Target, a cold-shock protein from Dermacoccaceae: MTHHTQASVHRFDEAAFTGELITDAGRVLPFDADAFARSGLRTLRVGQRLNVDHGPDGIRRLWIEGIGTGQQIR

Starting binder, a nanobody of 117 residues: EVQLVESGGGLVQPGGSLRLSCVGSGRISSSIFMGWYRQAPGQEPEFLARILSDGLTFYADSVKGRFTISRDLAKSTVYLQMDYLKPEDTAVYYCNALSRSGPRAAWGQGTQVTVSS

Modelled complex:
């Protein structure tokens, strides 16, 4: 079961590349370094807006609206 | 505790090329990613490129088309090929790696690249 939403970066650990997103509904969603690395994003800042796919196991994908992941993925 | 060692820096004329190497003490295929950053004096560190464990690559817009990240898994080495170098590319270049098992990214000590006009 996957839920698509928008969220803001709530916390980002620049040494571990992990953090938390907060949805517009106020739900806090942690993400790991693998999810960050696959986003293609260079870094994250608190307050940055992201699109999020999440499920029971946590965040599956995060990305910036209107910005690709650097390369087209099929 | 992963150790990374950069090499290949030096002095080069504008328009020239350099290839940087980053040798890791462990298997780099078990890393979530490896990447390259640079820092000029008085500046914040700048992301340049990243390569993931499956080979997917990402580049900063400032270097796209001029820099190429690659790797040799057998040698536990990541490379940064830098072409068409400009004076503004002058910086200390660092590699990093994030292991699946480690809590923090490992960083090398850096290699100086100087592009003199």
């Amino acid at each position: 079961m996957t839920h698509h939403t928008q969220a803001s970066v709530h916390r980002f650990d620049e040494a571990a590349f992990t953090g938390e997103l907060i949805t517009d509904a106020g739900r806090v969603l942690p993400f790991d370094a693998d999810a960050f690395a696959r986003s293609g994003l260079r870094t994250l800042r608190v307050g940055q807006r992201l699109n999020v796919d999440h499920g029971p196991d946590g965040i599956r994908r995060l990305w910036i609206e209107g910005i690709g992941t650097g390369q087209q993925i099929r | 505790e992963v150790q990374l060692v950069e090499s290949g820096g030096g002095l080069v004329q504008p328009g020239g090329s350099l290839r940087l190497s980053c040798v890791g003490s462990g298997r780099i295929s078990s890393s979530i990613f490896m990447g390259w950053y640079r820092q000029a004096p008085g500046q914040e560190p700048e992301f340049l490129a990243r390569i993931l464990s499956d080979g997917l690559t990402f580049y900063a817009d400032s270097v796209k088309g001029r820099f190429t990240i690659s790797r040799d898994l057998a040698k536990s080495t990541v490379y940064l090929q830098m072409d068409y170098l400009k004076p503004e590319d002058t910086a200390v270049y660092y590699c990093n790696a994030l292991s699946r098992s480690g809590p923090r990214a490992a960083w090398g000590q850096g290699t100086q690249v100087t592009v003199s006009s």

The site on the target spans a helical stretch from A33 to S39, the following G40 to R42, a patch at A15 to F17, and the C-terminal loop from I67 to R74. Residues are numbered sequentially along each chain, not by an antibody scheme. All structures and binding effects here are computed predictions, and none was measured.

Each mutant is compared with the baseline, the best design so far. The first baseline is the starting nanobody, which has no reliably predicted position on the target.

## Mutant 1: D54I and A105I

With D54I in CDR2 and A105I in CDR3, the nanobody ranks worse. Both substitutions add branched hydrocarbon, but neither design docks convincingly, so contacts cannot explain the difference.

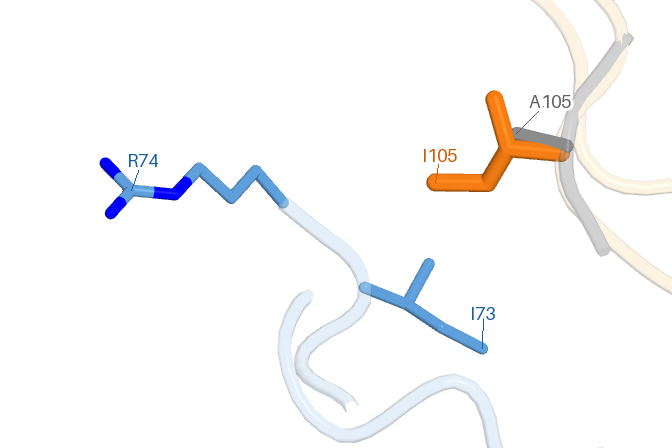
A105I near target I73 and R74, with the old binder laid onto the new pose; the old side chain is gray, the new one orange and the target blue. Each close-up shows one of several predicted models, with close polar atoms joined by dashes; the discussion ignores those that don't recur across predictions.

## Mutant 2: L98M

L98M, in CDR3, ranks better and becomes the baseline. A credible complex now emerges, with M98 resting against target A16. Unbranched, flexible methionine may fit this small nonpolar contact more easily than leucine.

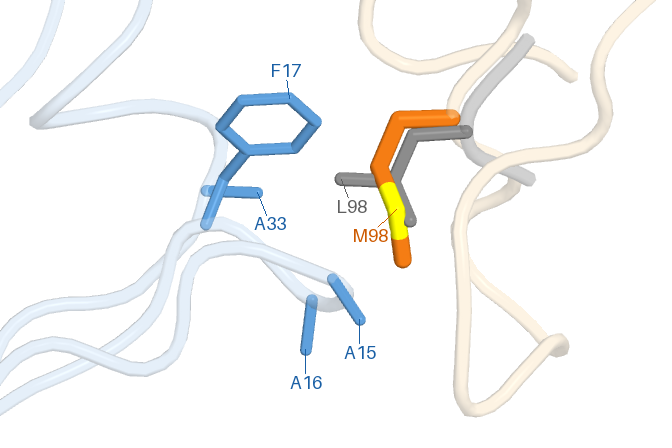
L98M with target A15, A16, F17 and A33.

## Mutant 3: T57L and P103S

The rank hardly moves with T57L in CDR2 and P103S in CDR3, and neither is kept. Binder T57 makes a main-chain hydrogen bond with target Q71, and its hydroxyl also bonds to that residue's backbone. Leucine keeps the first bond and exchanges the second for packing against target Q71 and I73, apparently an even trade. Binder residue 103 only grazes target A16 in either form.

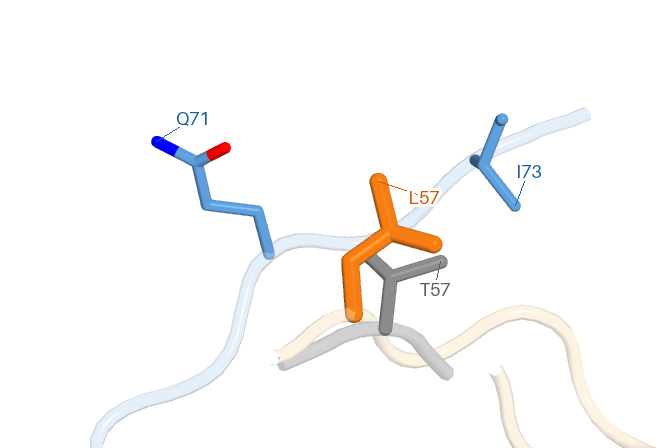
T57L with target Q71 and I73.

## Mutant 4: R50S and P103Q

Combining R50S in CDR2 with P103Q gives a mutant that ranks far worse and has no dependable placement. Binder R50 lies against target A37 and hydrogen-bonds to the backbone of L41, a span that serine is probably too short to cover. Given how little P103 touches, R50S is the likelier cause, though it is not tested alone.

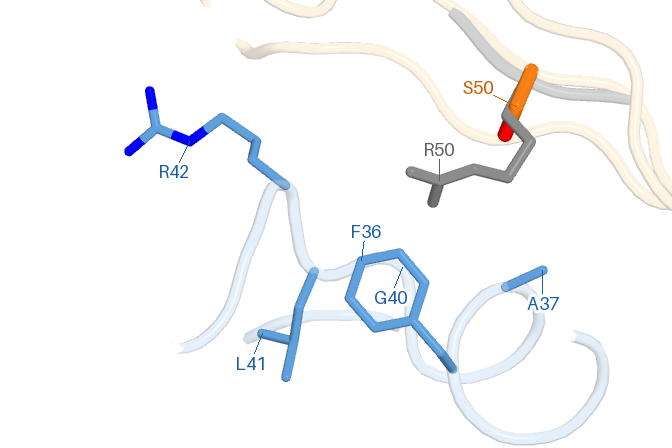
R50S, laid onto the earlier pose, with target F36, A37, G40, L41 and R42.

## Mutant 5: T57I

T57I ranks level with the baseline and is not retained. Like leucine, isoleucine preserves the main-chain bond and contacts target Q71 and I73, which seems just to offset the missing hydroxyl.

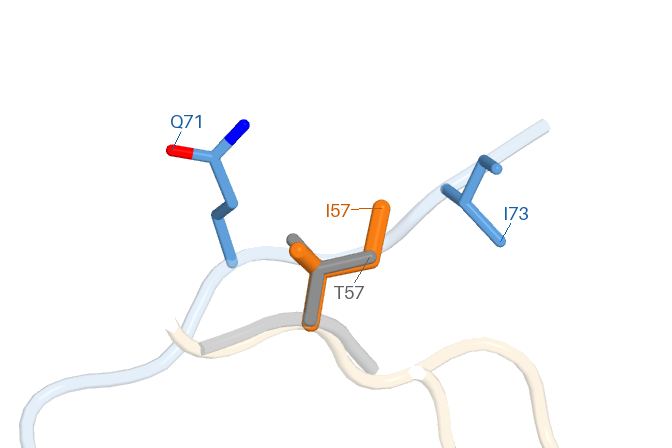
T57I with target Q71 and I73.

## Mutant 6: I51V and T57V

The CDR2 pair I51V and T57V ranks better, and both are carried forward. Binder I51 has no consistent partner, whereas V51 reaches target I73. V57 keeps the main-chain bond and lies against target Q71 and I73, while the binder's framework R71 gains a hydrogen bond to the backbone of target R74. Compact valines may let the target's tail settle closer, but their contributions cannot be separated.

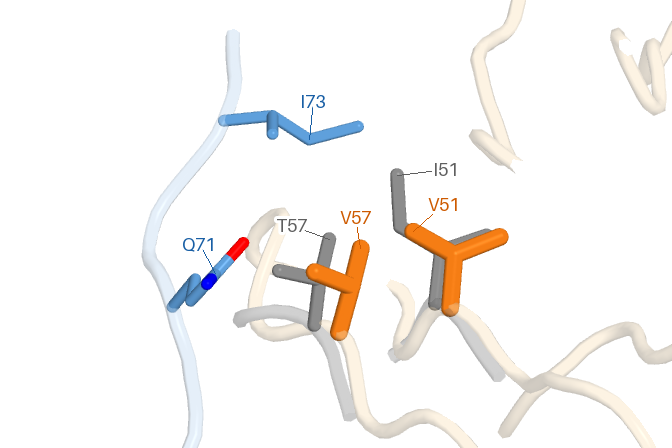
T57V and I51V with target Q71 and I73.

## Mutant 7: M98G

M98G ranks far worse. Glycine removes the side chain that meets target A16, and the complex is no longer predicted with confidence. Lost packing and a more flexible backbone could both contribute.

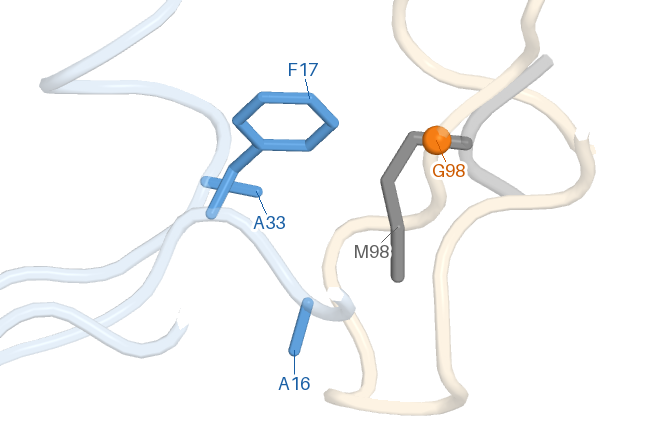
M98G with target A16, F17 and A33.

## Mutant 8: V57Y

Tyrosine at binder position 57, V57Y, ranks worse. The main-chain bond survives, but valine's packing against target Q71 and I73 disappears. Binder V51 also loses target I73, and binder D54 and G55 lose their backbone bonds to target Q72 and I73, respectively. The ring seems too bulky to let the tail lie along CDR2.

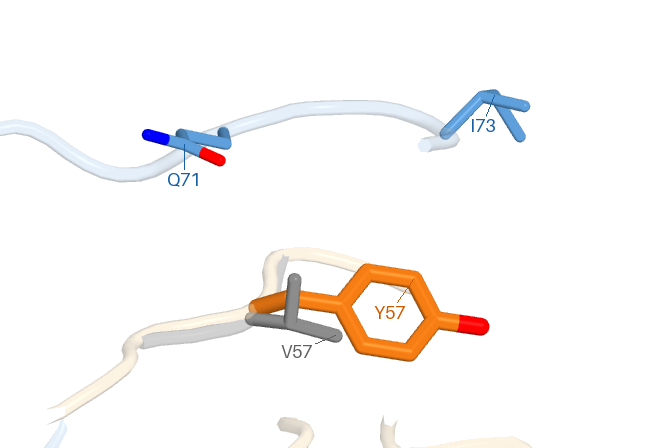
V57Y with target Q71 and I73.

## Mutant 9: L56Y

Next door in CDR2, L56Y ranks worse than the baseline. Leucine sits firmly against target G70 and Q71, whereas tyrosine only brushes R38 and Q71 to I73. The bond from binder R71 to target R74 is also lost, suggesting that the flat ring shifts the tail.

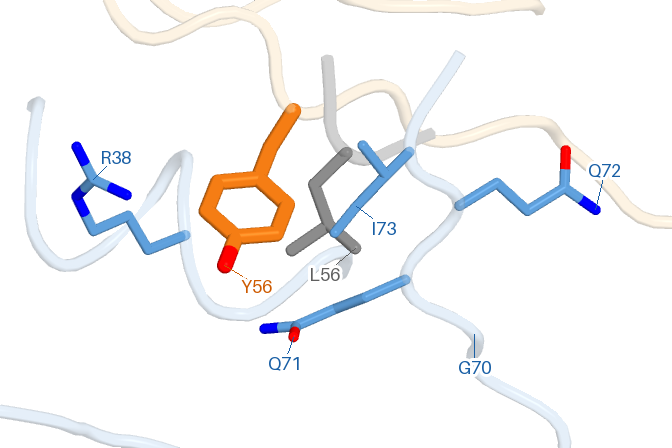
L56Y with target R38, G70, Q71, Q72 and I73.

## Mutant 10: Y59F

Removing a hydroxyl from CDR2 with Y59F yields a design that ranks better and is the new baseline. Either ring makes only glancing contact with target Q71. Binder R71 gains packing with target I73, while binder L56 and V57 lose theirs with target Q71. These mixed changes do not clearly explain the gain.

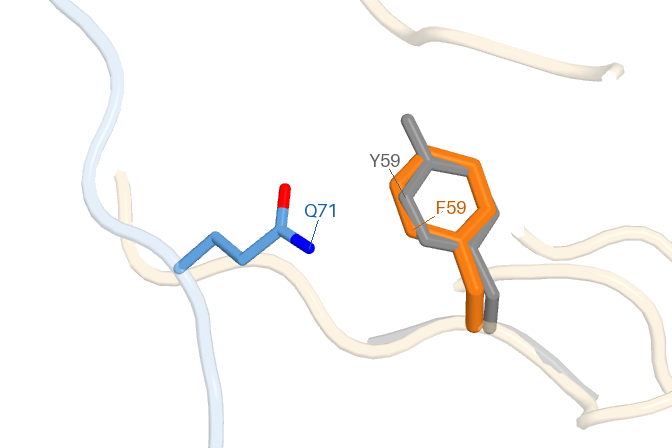
Y59F with target Q71.

## Mutant 11: F33Y and R104N

Together, F33Y in CDR1 and R104N in CDR3 rank far worse, leaving the docking uncertain. In the baseline, binder F33 meets target F17 and A37, and binder R104 lies against target A15. A hydroxyl may be unwelcome in the first, nonpolar contact, and asparagine may be too short for the second.

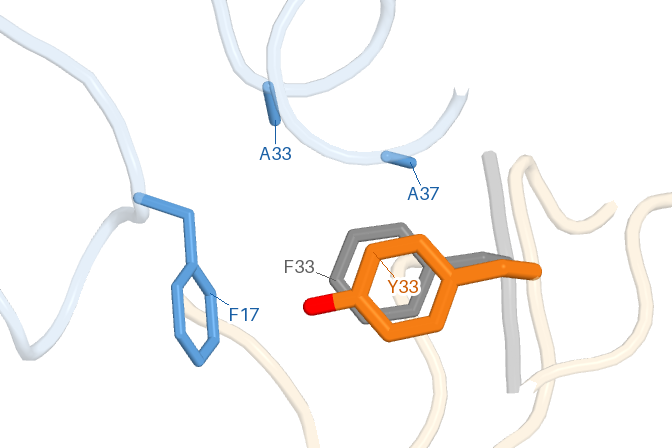
F33Y with target F17, A33 and A37.

## Mutant 12: F33M and L52F

The mutant carrying F33M and, in CDR2, L52F ranks far worse. No reliable complex remains. Binder F33 and L52 both contact target A37, with F33 extending to F17 and L52 to R38. Removing a ring from one and adding it to the other may spoil a shared fit around the helix, although either substitution could be responsible.

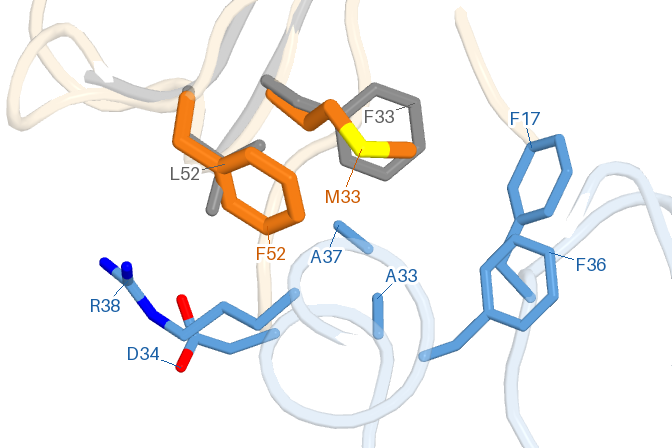
L52F and F33M, laid onto the earlier pose, with target F17, A33, D34, F36, A37 and R38.

## Mutant 13: I32V and F58W

With I32V in CDR1 and F58W in CDR2, the design ranks better, and both enter the baseline. V32 keeps isoleucine's contacts with target A33 and D34. Binder F58 covers target R38, G40 and G68 to G70; tryptophan extends this to S39 and I67 and hydrogen-bonds to the backbone of R38. Binder L56 also gains target R38, and binder F59 closes on target Q71.

Glycines leave backbone exposed, which suits a broad ring with an NH donor. The contacts therefore point to W58, though the pair does not isolate it.

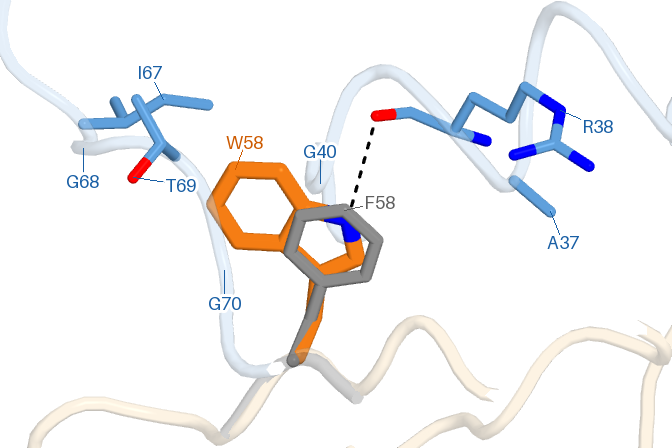
F58W with target A37, R38, G40, I67, G68, T69 and G70.

## Mutant 14: V57S

V57S ranks worse. Serine restores the extra bond to the target Q71 backbone that threonine made, but gives up valine's contact with target I73. Binder W58 loses its hydrogen bond, and binder L56 and F59 lose target R38 and Q71, respectively. Without threonine's methyl group, a hydroxyl here seems a poor exchange for packing.

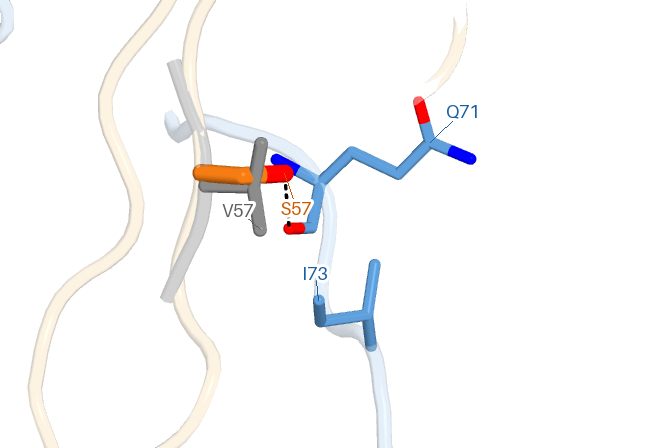
V57S with target Q71 and I73.

## Mutant 15: D54S and W58Y

Pairing D54S with W58Y ranks far worse. Serine keeps the backbone bond to target Q72 but cannot form aspartate's salt bridge with target R38. Tyrosine still bonds to the R38 backbone, yet no longer packs against target R38, S39 or I67. Binder L56 shifts from target R38 to Q72, while binder V32 and F59 lose target A33 and Q71. Both substitutions plausibly loosen the hold on the helix.

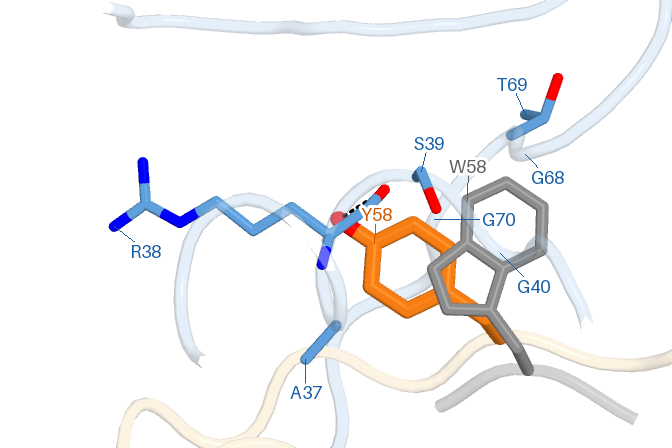
W58Y with target A37, R38, S39, G40, G68, T69 and G70.

## Mutant 16: L56G and W58F

The combination of L56G and W58F ranks far worse, and the binder's position becomes doubtful. Glycine removes leucine's contact with target R38 and G70, while phenylalanine lacks tryptophan's breadth and hydrogen-bond donor. Earlier baselines dock with F58, so suspicion falls more on L56G.

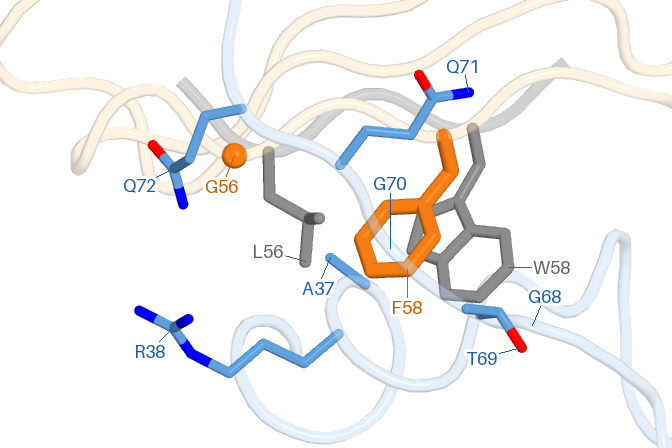
W58F and L56G with target A37, R38, G68, T69, G70, Q71 and Q72.

## Mutant 17: V32P

Introducing V32P makes the design rank far worse. Proline retains target D34 but loses A33, which binder M98 now contacts. This modest rearrangement hardly accounts for the drop; proline's constrained backbone may distort CDR1.

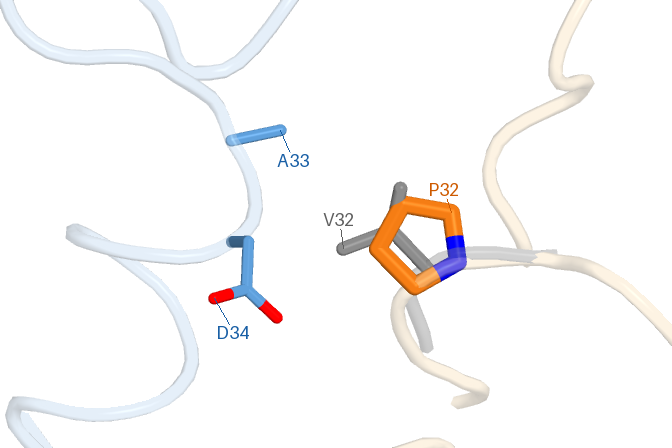
V32P with target A33 and D34.

## Mutant 18: V32L and F33W

V32L with F33W ranks far worse. Like proline, L32 keeps target D34 and cedes A33 to binder M98. W33 still meets target F17 and A37, but binder R50 loses target F36 and binder L56 loses target R38. The added bulk may push the helix away from CDR2.

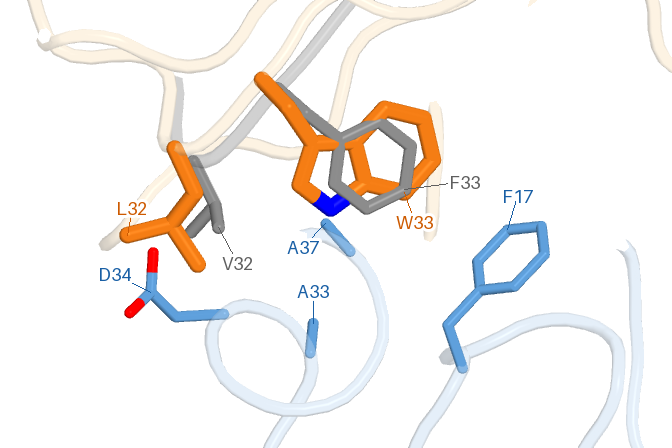
F33W and V32L with target F17, A33, D34 and A37.

## Mutant 19: L56S

On its own, L56S ranks far worse, and no trustworthy docking remains. Small, polar serine probably cannot fill leucine's place against target R38 and G70. With the tyrosine and glycine mutants, this suggests that the position needs a medium-sized aliphatic side chain.

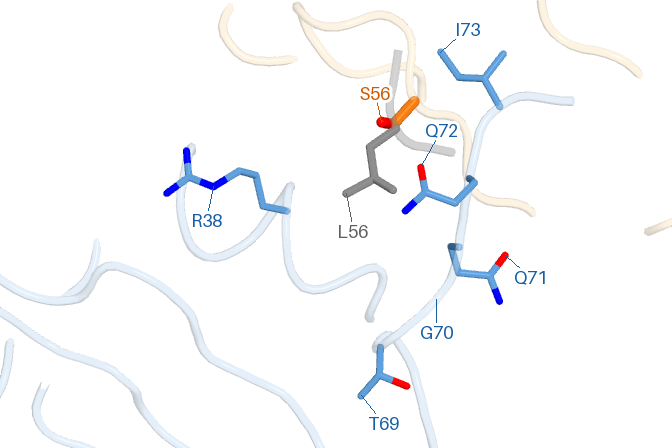
L56S with target R38, T69, G70, Q71, Q72 and I73.

## The resulting design

The best design is mutant 13, which carries I32V, I51V, T57V, F58W, Y59F and L98M. It ranks far better than the start and has a confidently predicted interface.

Final sequence: EVQLVESGGGLVQPGGSLRLSCVGSGRISSSVFMGWYRQAPGQEPEFLARVLSDGLVWFADSVKGRFTISRDLAKSTVYLQMDYLKPEDTAVYYCNAMSRSGPRAAWGQGTQVTVSS

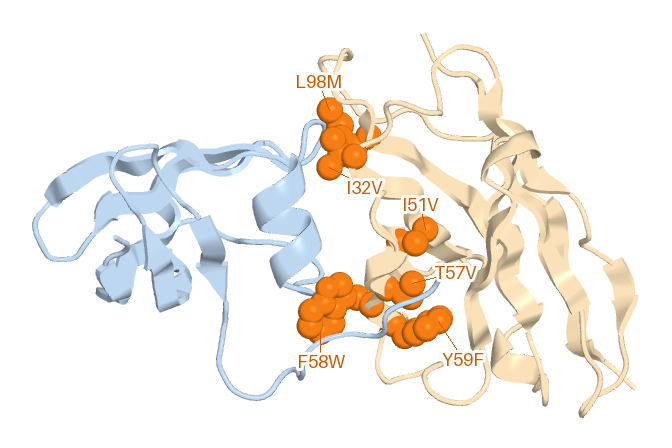
The final complex, with the target pale blue, the binder pale orange and side chains that differ from the start as orange spheres.

## What the target wants

The predictions favor a binder whose CDR2 holds both the target's helix and its tail. On the helix side, they favor a broad, hydrogen-bonding W58 over the glycine-rich surface, an acidic D54 facing target R38, and a long R50 reaching the backbone of target L41. Aliphatic L52 and L56 also lie against target R38. Along the tail, binder residues 54, 55 and 57 make backbone hydrogen bonds, and compact V51 and V57 join framework R71 around target I73. Phenylalanine is preferred to tyrosine at binder position 59, for unclear reasons.

The rest of the modelled interface calls for a β-branched residue at binder position 32, phenylalanine at 33 against target F17 and A37, and methionine at 98 against target A16. Binder R104 and A105 add contacts with target A15.

The predictions argue against tyrosine or serine at binder positions 56 and 57, proline at 32 and glycine at 98. Replacing R50, F33, L52, D54, W58 or R104 also looks risky, although that evidence comes only from paired substitutions.